Engineer: The target is a DUF6894 domain-containing protein from Mesorhizobium: MALYYFDVRDNDRLFPDDEGTRLAGGLNAARAEAFAALADYVREIAPPDRRCCLAIEVRDEHSQPILKATMTFEFELIGRQI

The starting antibody Fv, numbered sequentially along each chain, is: VH: QVQLQESGPGLVKPSETLSLTCTVSGFSISDFSQHWVRQAPGKGLEWLGVIRRSGSTEYNTPFTSRLTISVDTSKNQFSLKLSSVTAADTAVYYCARYKFGAFDHWGQGTLVTVSS VL: EIVLTQSPDFQSVTPKEKVTITCRASQSSFFFYHWYQQKPDQSPKLLIKHAFILHSGIPSRFSGSGSGTDFTLTINSLEAEDAATYYCQQAVSYDVTFGQGTKLEIK

Predicted complex (target, then binder):
């Protein structure tokens, strides 16, 4: 069991995780948790009209960054646009 | 310490509105989506619905016409109203904290009996 | 709607045995499957999240595995206190569902 913190970054805004999560399974578990956190927060935000960037920035129990999971949503007009 | 506690009347007459409140401590409800789950006596768990941090709601299909979930962030509380109840709505009602897809903390549950 | 079907519905077991409970989903939800234990007259308690991650405070005799549509909860050396009903759960989008439950009793 190790303690990890899953901060949410919504473009330029950072929302720190004060509680943390204890996980068995080390980095593999931290990756799965970060992915689940990302999926959870994507569903909570309104669909963007343009590019958006949402990330989960994972810190270990010593507050050292160890992992970042990022989702970028981009709109691209296709066809005869000028 | 994360805690959730359901409260409200334990007895409701048929056709009336069931009304419950979940009081939360140890975290801010503005940081999580708020869920209700119920369990009829001797039966399995049934998800009722959610109110999200955005204020949007999603209700399980059988309840879409009768269920209202609301929040009061100033009191760190959220509520459930289920209208036009019948005996089939007799159950233990739980509020639960949803974190990354899983319910990591549950209230103790409150039994609501619908009886004429 | 994603239907979760647990197997078996009921099992009578002897202490120290290995117990396996399965959960089959009608559609894939990645690894967004979770397991709960519920003892009589108690609230459900989270055991395993994301198919394989042991929740804090849960004994190491519990483990989870699986992918796609088939998921397994394993109790490697059953203890008397493990007599309970076990539920799987998924949450993809707006479709939170629970399995019907598996009741374990001590022989």
């Amino acid at each position: 069991m190790a303690l990890y913190y899953f901060d949410v970054r919504d473009n330029d805004r950072l929302f720190p995780d004060d509680e943390g999560t204890r996980l068995a399974g080390g980095l593999n578990a931290a990756r799965a948790e970060a992915f689940a956190a990302l999926a959870d927060y994507v569903r909570e935000i309104a669909p963007p009209d343009r590019r958006c960037c949402l990330a989960i920035e994972v810190r270990d129990e010593h507050s050292q960054p160890i992992l970042k999971a990022t989702m970028t949503f981009e709109f691209e007009l296709i066809g005869r646009q000028i | 310490q994360v805690q959730l506690q359901e409260s409200g009347p334990g007895l409701v007459k048929p056709s009336e509105t069931l009304s419950l409140t979940c009081t939360v401590s140890g975290f801010s409800i503005s940081d999580f989506s708020q869920h209700w789950v119920r369990q009829a006596p001797g039966k399995g768990l049934e998800w009722l619905g959610v109110i999200r941090r955005s204020g949007s709601t999603e209700y399980n299909t059988p309840f879409t016409s009768r269920l209202t979930i609301s929040v009061d962030t100033s009191k760190n509380q959220f509520s459930l109203k289920l209208s036009s109840v019948t005996a089939a709505d007799t159950a233990v009602y739980y509020c639960a904290r949803y974190k990354f897809g899983a319910f990591d903390h549950w209230g103790q549950g409150t039994l609501v009996t619908v009886s004429s | 709607e994603i239907v979760l079907t647990q197997s078996p519905d009921f099992q009578s077991v002897t202490p120290k045995e290995k117990v396996t409970i399965t959960c089959r989903a009608s559609q894939s939800s990645f690894f967004f499957y979770h397991w709960y234990q519920q003892k009589p007259d108690q609230s459900p308690k989270l055991l395993i999240k994301h198919a394989f991650i042991l929740h804090s405070g849960i004994p190491s005799r519990f483990s989870g595995s699986g992918s796609g549509t088939d998921f397994t909860l394993t109790i490697n050396s059953l203890e008397a206190e493990d007599a309970a009903t076990y539920y799987c759960q998924q949450a993809v989008s707006y479709d939170v569902t629970f399995g019907q439950g598996t009741k374990l009793e001590i022989k």

Analyst: Every structure and binding change here is a computational prediction, not an observation.

Engineer: What does heavy R53->M do in CDR-H2?

Analyst: The modelled interface is essentially unchanged. Arginine packs against target Y41 and E44, making both a salt bridge and a backbone hydrogen bond with E44. Methionine keeps only the packing, which suggests that those polar contacts add little here. The starting design remains the template, the best design so far on which each variant is built.

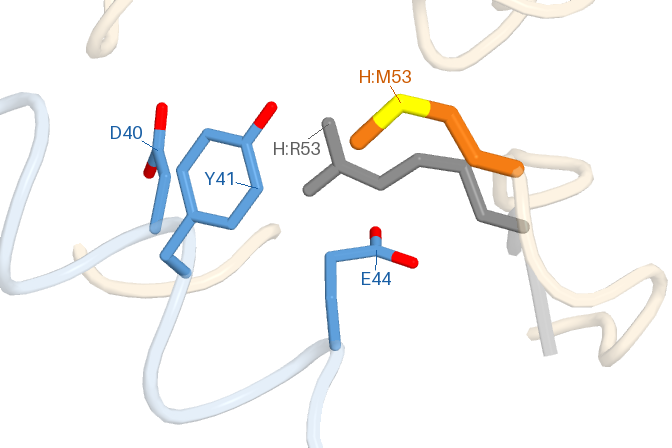
Heavy R53->M beside target D40, Y41 and E44, with the old side chain gray, the new one orange and target residues blue. Here and below, any dashes link polar atoms that lie close in one sampled model; the description keeps to bonds found in a majority of the models.

Engineer: What about heavy R97->H with light V92->Q?

Analyst: The pair is predicted to destabilize the complex and is dropped. Heavy R97 in CDR-H3 forms a salt bridge with target E19, while light V92 in CDR-L3 only grazes target R43. A shorter, mostly neutral histidine would probably lose that bridge, but the variant has no reliable pose to show it.

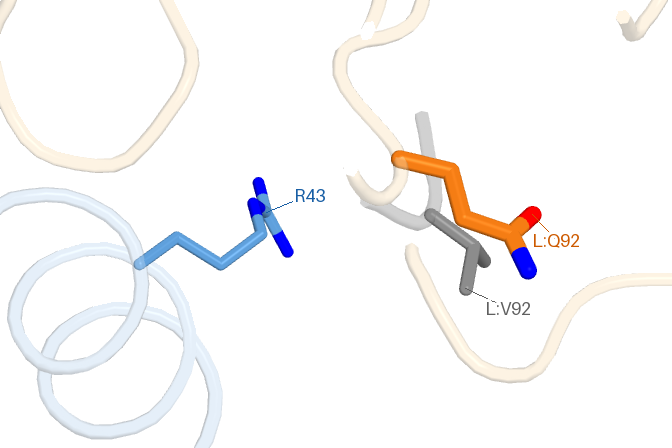
Light V92->Q beside target R43.

Engineer: And heavy R53->Y with light F32->N?

Analyst: The modelled interface deteriorates, so the template stays. Heavy R53 engages target Y41 and E44, and light F32 in CDR-L1 lies against target F35, A36 and A39. The new arrangement is uncertain. Polar asparagine seems a poor match for that nonpolar helix face, though either edit could contribute.

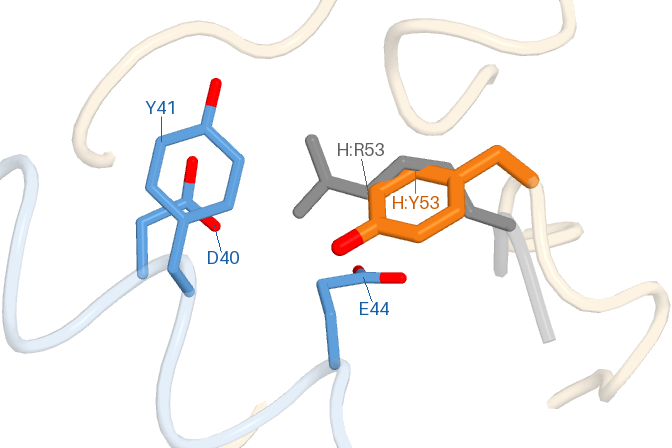
Heavy R53->Y laid onto the template's pose, near target D40, Y41 and E44.

Engineer: How does heavy S33->K fare in CDR-H1?

Analyst: It is predicted to stabilize the complex greatly, and this variant becomes the template. Serine hardly reaches target E44. Lysine packs against target D40 and E44, forms a salt bridge with D40 and hydrogen-bonds to its backbone. Light Y94 also gains packing against target R43. Length and positive charge together appear to suit this acidic stretch of helix.

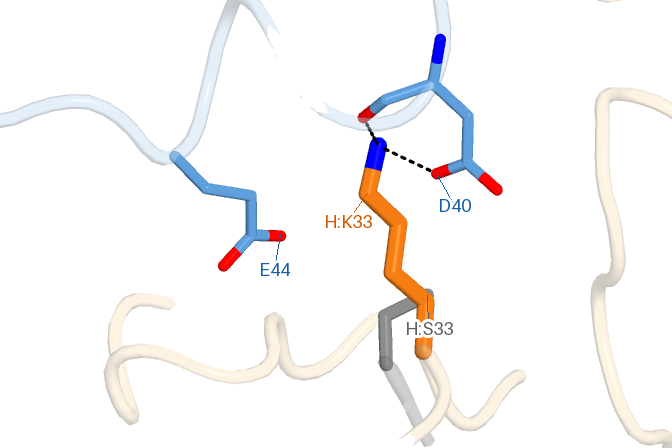
Heavy S33->K beside target D40 and E44.

Engineer: What happens with heavy F100->H and light F32->L?

Analyst: Predicted stability stays level, and neither edit is kept. In CDR-H3, histidine preserves the phenylalanine's packing against target F6, E33, A36 and A37 and its backbone hydrogen bond to D40. It gives up packing on D40 but adds a hydrogen bond to E33. Light L32 has no lasting target contact and heavy K33 loses its hold on target D40, while light F31, H50 and F52 gain packing. These gains and losses may cancel.

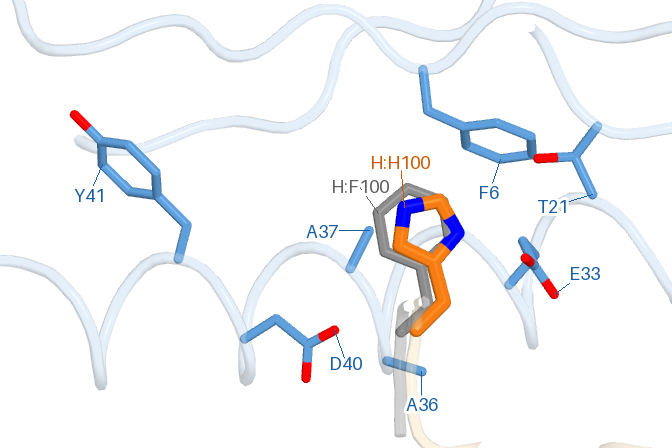
Heavy F100->H among target F6, T21, E33, A36, A37, D40 and Y41.

Engineer: How about heavy R52->D with light L54->P?

Analyst: The modelled interface deteriorates sharply, and both are discarded. Heavy R52 in CDR-H2 sits near the like charge of target R43, and light L54 in CDR-L2 just brushes target M1 and A24. No dependable pose emerges. Aspartate might be repelled by nearby target E44, or proline might distort the light loop by restricting its backbone.

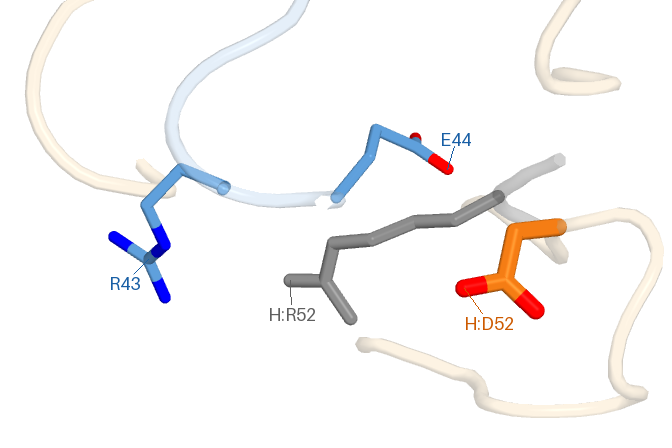
Heavy R52->D laid onto the template's pose, near target R43 and E44.

Engineer: Suppose the edits are heavy F100->V and light F32->V?

Analyst: They are predicted to destabilize the complex severely, so the template stands. Between them, the two rings cover target F6 and much of the helix from E33 to D40. Short, branched valines probably cannot fill that space, although the variant cannot be placed with confidence.

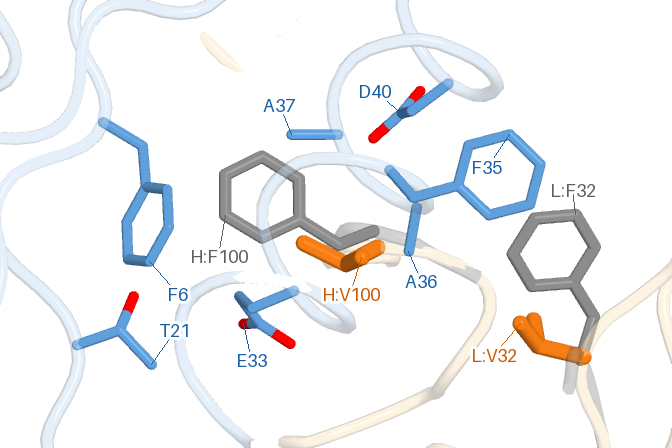
Heavy F100->V and light F32->V laid onto the template's pose, near target F6, E33, F35, A36, A37 and D40.

Engineer: What does light F32->S do alone?

Analyst: The modelled interface deteriorates greatly, and phenylalanine stays. The edit removes the ring lying against target F35, A36 and A39, and no clear pose remains. Leucine is tolerated in one pairing while asparagine and valine appear in poorer variants, so I infer that this position favors a large hydrophobic side chain.

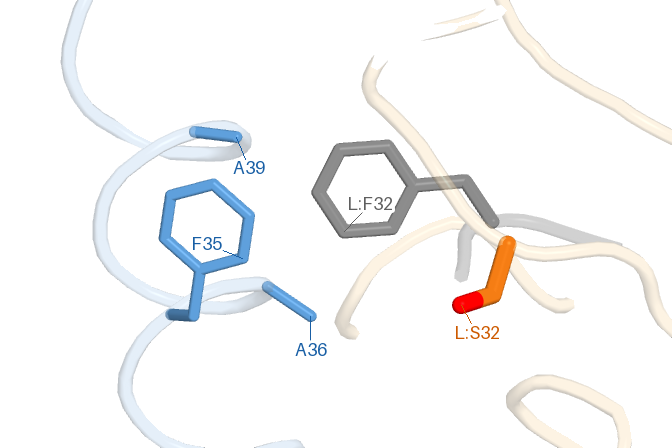
Light F32->S laid onto the template's pose, near target F35, A36 and A39.

Engineer: And light L54->I?

Analyst: There is no appreciable predicted change, so the template keeps leucine. Both side chains only skim target M1 and A24, leaving little for a change in branching to affect.

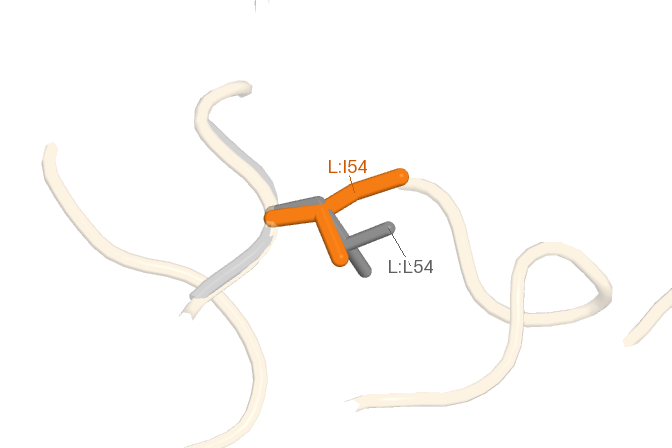
Light L54->I, with no target residue close enough to be drawn.

Engineer: What comes of heavy F32->Y with heavy K33->N?

Analyst: This CDR-H1 pair is predicted to destabilize the complex strongly and is set aside. Heavy F32 scarcely meets target E19, whereas heavy K33 bridges to target D40 and packs against E44. Losing lysine's reach and charge is the likelier cause, but the edits are not separated and the new contacts are unresolved.

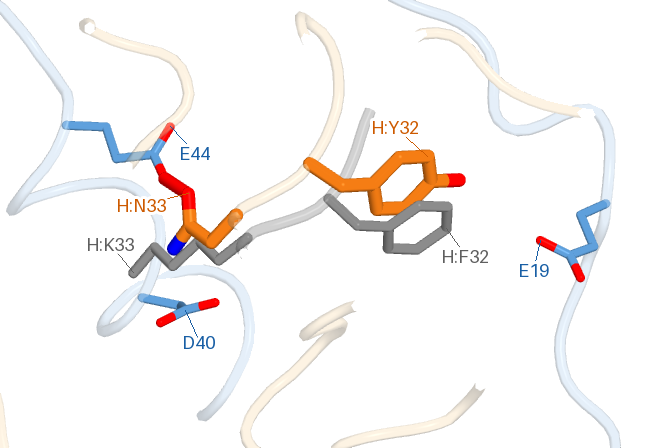
Heavy K33->N and heavy F32->Y with target E19, D40 and E44.

Engineer: What about heavy F100->H with heavy G101->L?

Analyst: The modelled interface improves, and both edits enter the template. Histidine again keeps most of the ring packing and hydrogen-bonds to target E33. Glycine makes only marginal contact with target D40, while leucine packs against A36, A39 and D40, plausibly filling room over the small alanines. Heavy R52 also loses its close like-charge contact with target R43. Neither edit is tested alone, so the credit belongs to the pair.

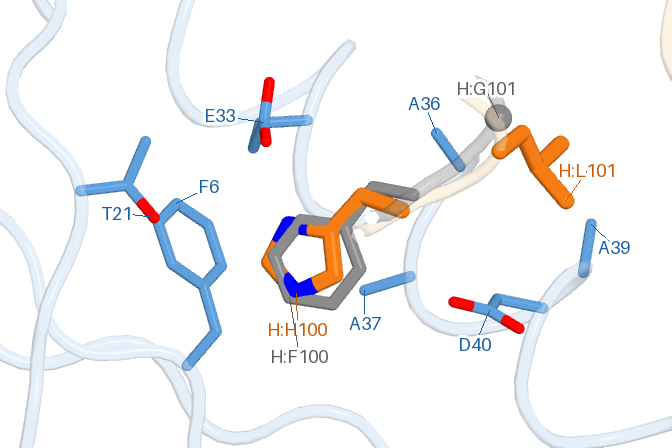
Heavy F100->H and heavy G101->L among target F6, T21, E33, A36, A37, A39 and D40.

Engineer: How do heavy F32->Y and heavy S54->N fare?

Analyst: The modelled interface holds steady, and neither is carried forward. Before and after, heavy position 32 only grazes target E19, and heavy position 54 in CDR-H2 does the same at target E44. Tolerance of tyrosine here points further toward heavy K33->N as the cause of the earlier loss.

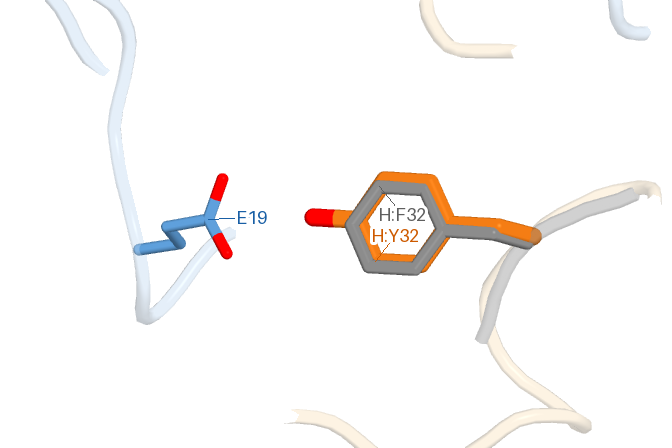
Heavy F32->Y beside target E19.

Engineer: And light H50->Y with light F52->M, in CDR-L2?

Analyst: Predicted stability is about the same, leaving the template as it is. Tyrosine keeps histidine's hydrogen bond to target E33 and its packing on E33 and A36, and also reaches A32. Methionine loses phenylalanine's contact with that same A32, so one may compensate for the other. Heavy Y98 and L101 also shed some packing.

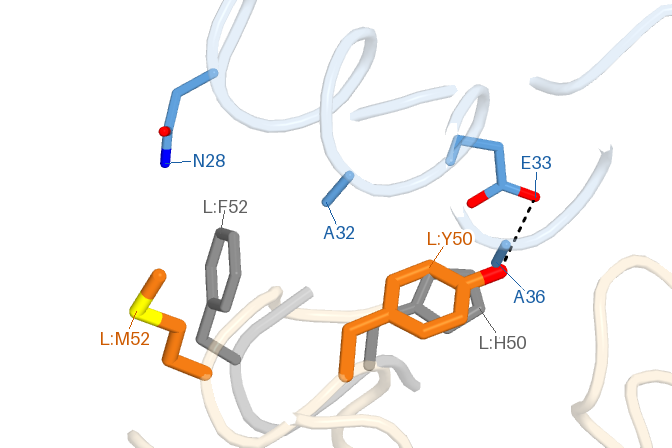
Light H50->Y and light F52->M near target N28, A32, E33 and A36.

Engineer: What happens with heavy K33->R and light Y94->L?

Analyst: Together they are predicted to stabilize the complex, giving a new template. Arginine keeps only the packing against target E44, losing lysine's salt bridges to D40 and E44 and its other D40 contacts. In CDR-L3, leucine packs against target R43, which tyrosine only brushes in the preceding template. Heavy R52 gains packing on R43 and a salt bridge to E44, and heavy S54 gains a backbone-to-backbone hydrogen bond with E44. The benefit may come from this wider rearrangement, and cannot be assigned to either edit.

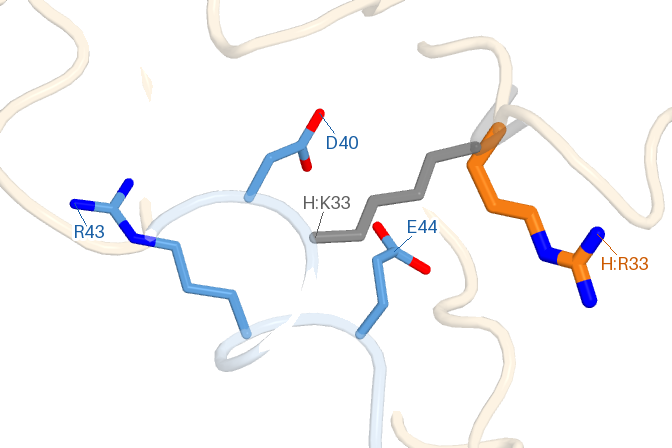
Heavy K33->R beside target D40, R43 and E44.

Engineer: What does heavy R97->Y do?

Analyst: The modelled interface deteriorates sharply, so arginine stays. Its salt bridge with target E19 becomes a hydrogen bond from neutral tyrosine. Farther away, heavy S54 loses its contacts with target E44, I45 and A46, and heavy R52 again faces the like charge of R43. Positive charge at heavy 97 seems important, which also fits the earlier histidine variant.

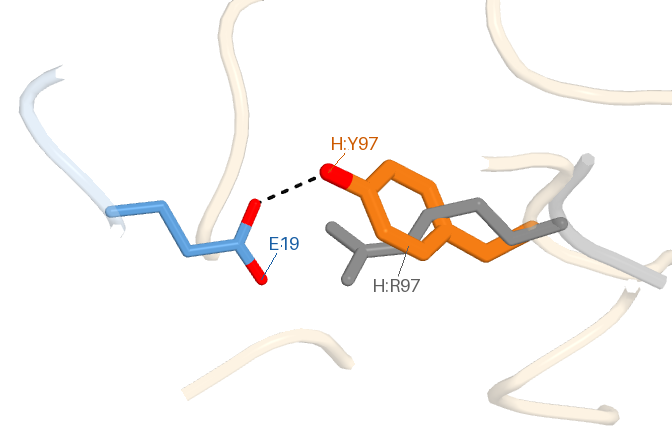
Heavy R97->Y beside target E19.

Engineer: And heavy L101->Y?

Analyst: It is predicted to destabilize the complex greatly and is not kept. Leucine sits against target A36, A39, D40 and R43. There is no trustworthy pose for tyrosine, but since both glycine and leucine are accommodated, its rigid ring may simply be too large.

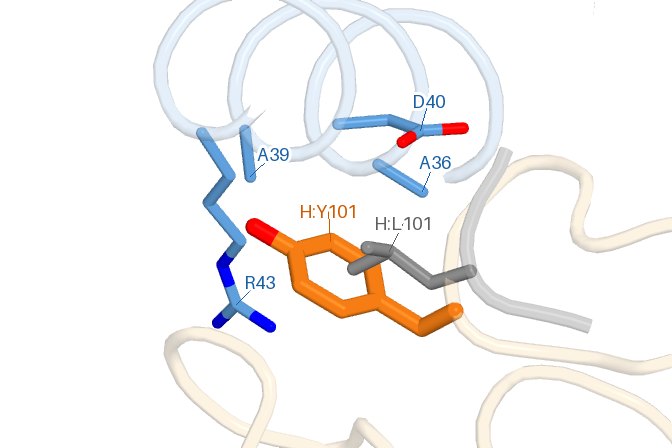
Heavy L101->Y laid onto the template's pose, near target A36, A39, D40 and R43.

Engineer: How about heavy R52->L with heavy S54->N?

Analyst: The modelled interface deteriorates, and the template is retained. Leucine still packs against target E44 but loses arginine's salt bridge to it and its packing on R43. Asparagine loses serine's backbone hydrogen bond with target E44 and its packing on I45 and A46. Light A91, V92 and S93 also lose their backbone hydrogen bonds to target R43. Heavy R33 gains salt bridges to target D40 and E44, apparently too little to compensate.

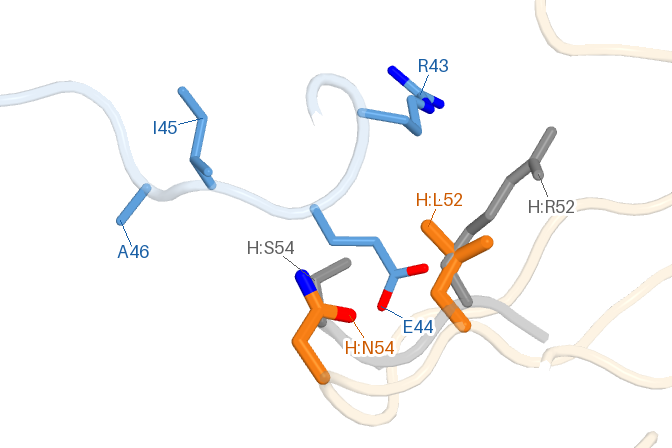
Heavy R52->L and heavy S54->N near target R43, E44, I45 and A46.

Engineer: What comes of heavy R53->A with light S93->I?

Analyst: The pair is predicted to destabilize the complex, so neither is adopted. Alanine loses arginine's packing and backbone hydrogen bond at target E44. Isoleucine trades serine's backbone hydrogen bond to target R43 for packing on V42 and R43. Heavy R52 and S54 lose contacts too, although heavy R33 gains a bridge to target D40. Given methionine's earlier tolerance, length may matter at heavy 53, but the light edit could equally be responsible.

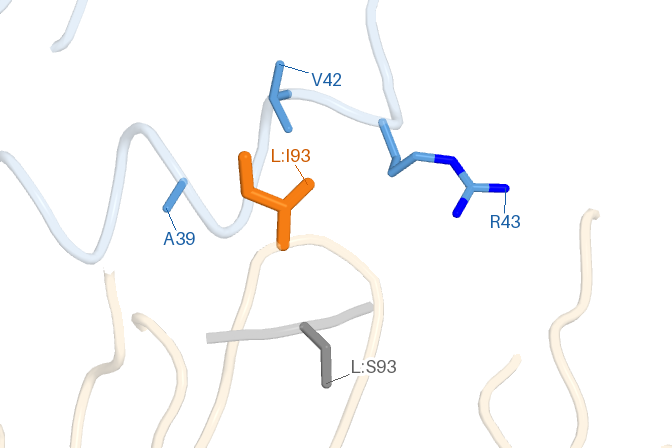
Light S93->I near target A39, V42 and R43, with the old binder laid onto the new pose.

Engineer: Which design is best overall?

Analyst: It carries heavy S33->R, heavy F100->H, heavy G101->L and light Y94->L. Its modelled interface improves greatly over the start and is predicted with confidence: VH: QVQLQESGPGLVKPSETLSLTCTVSGFSISDFRQHWVRQAPGKGLEWLGVIRRSGSTEYNTPFTSRLTISVDTSKNQFSLKLSSVTAADTAVYYCARYKHLAFDHWGQGTLVTVSS VL: EIVLTQSPDFQSVTPKEKVTITCRASQSSFFFYHWYQQKPDQSPKLLIKHAFILHSGIPSRFSGSGSGTDFTLTINSLEAEDAATYYCQQAVSLDVTFGQGTKLEIK

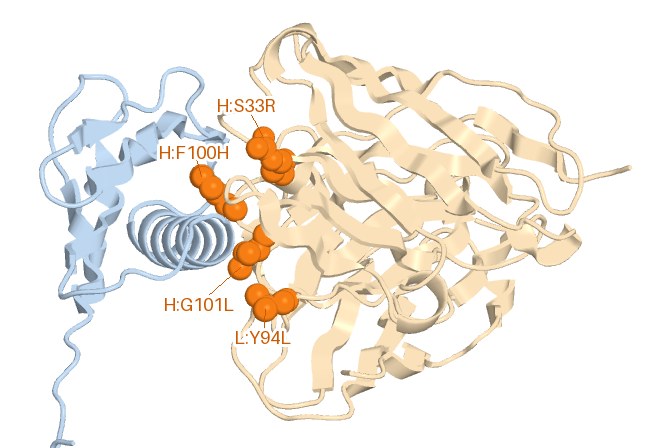
The whole final complex, with the target pale blue, the binder pale orange and side chains that differ from the start as orange spheres.

Engineer: What does this target want from a binder?

Analyst: The predictions favor long, positive side chains facing its acidic residues: arginine at heavy 97 for target E19, lysine or arginine at heavy 33 near target D40 and E44, and probably arginine at heavy 52 for E44. Heavy K99 and light K49 also form salt bridges, to target E19 and E33 respectively, though no variant tests them.

Along the target's alanine-rich helix face, they favor a large hydrophobic residue at light 32, a ring such as histidine at heavy 100 and leucine at heavy 101. Around target R43 to A46, the favored design uses packing from light L94 and heavy R53 and S54, plus backbone hydrogen bonds from CDR-L3 and CDR-H2. Several of these preferences rest on paired edits.

The clearest things to avoid, each predicted from a single edit, are a small polar residue like serine at light 32, neutral tyrosine in place of the charge at heavy 97, and a bulky ring like tyrosine at heavy 101.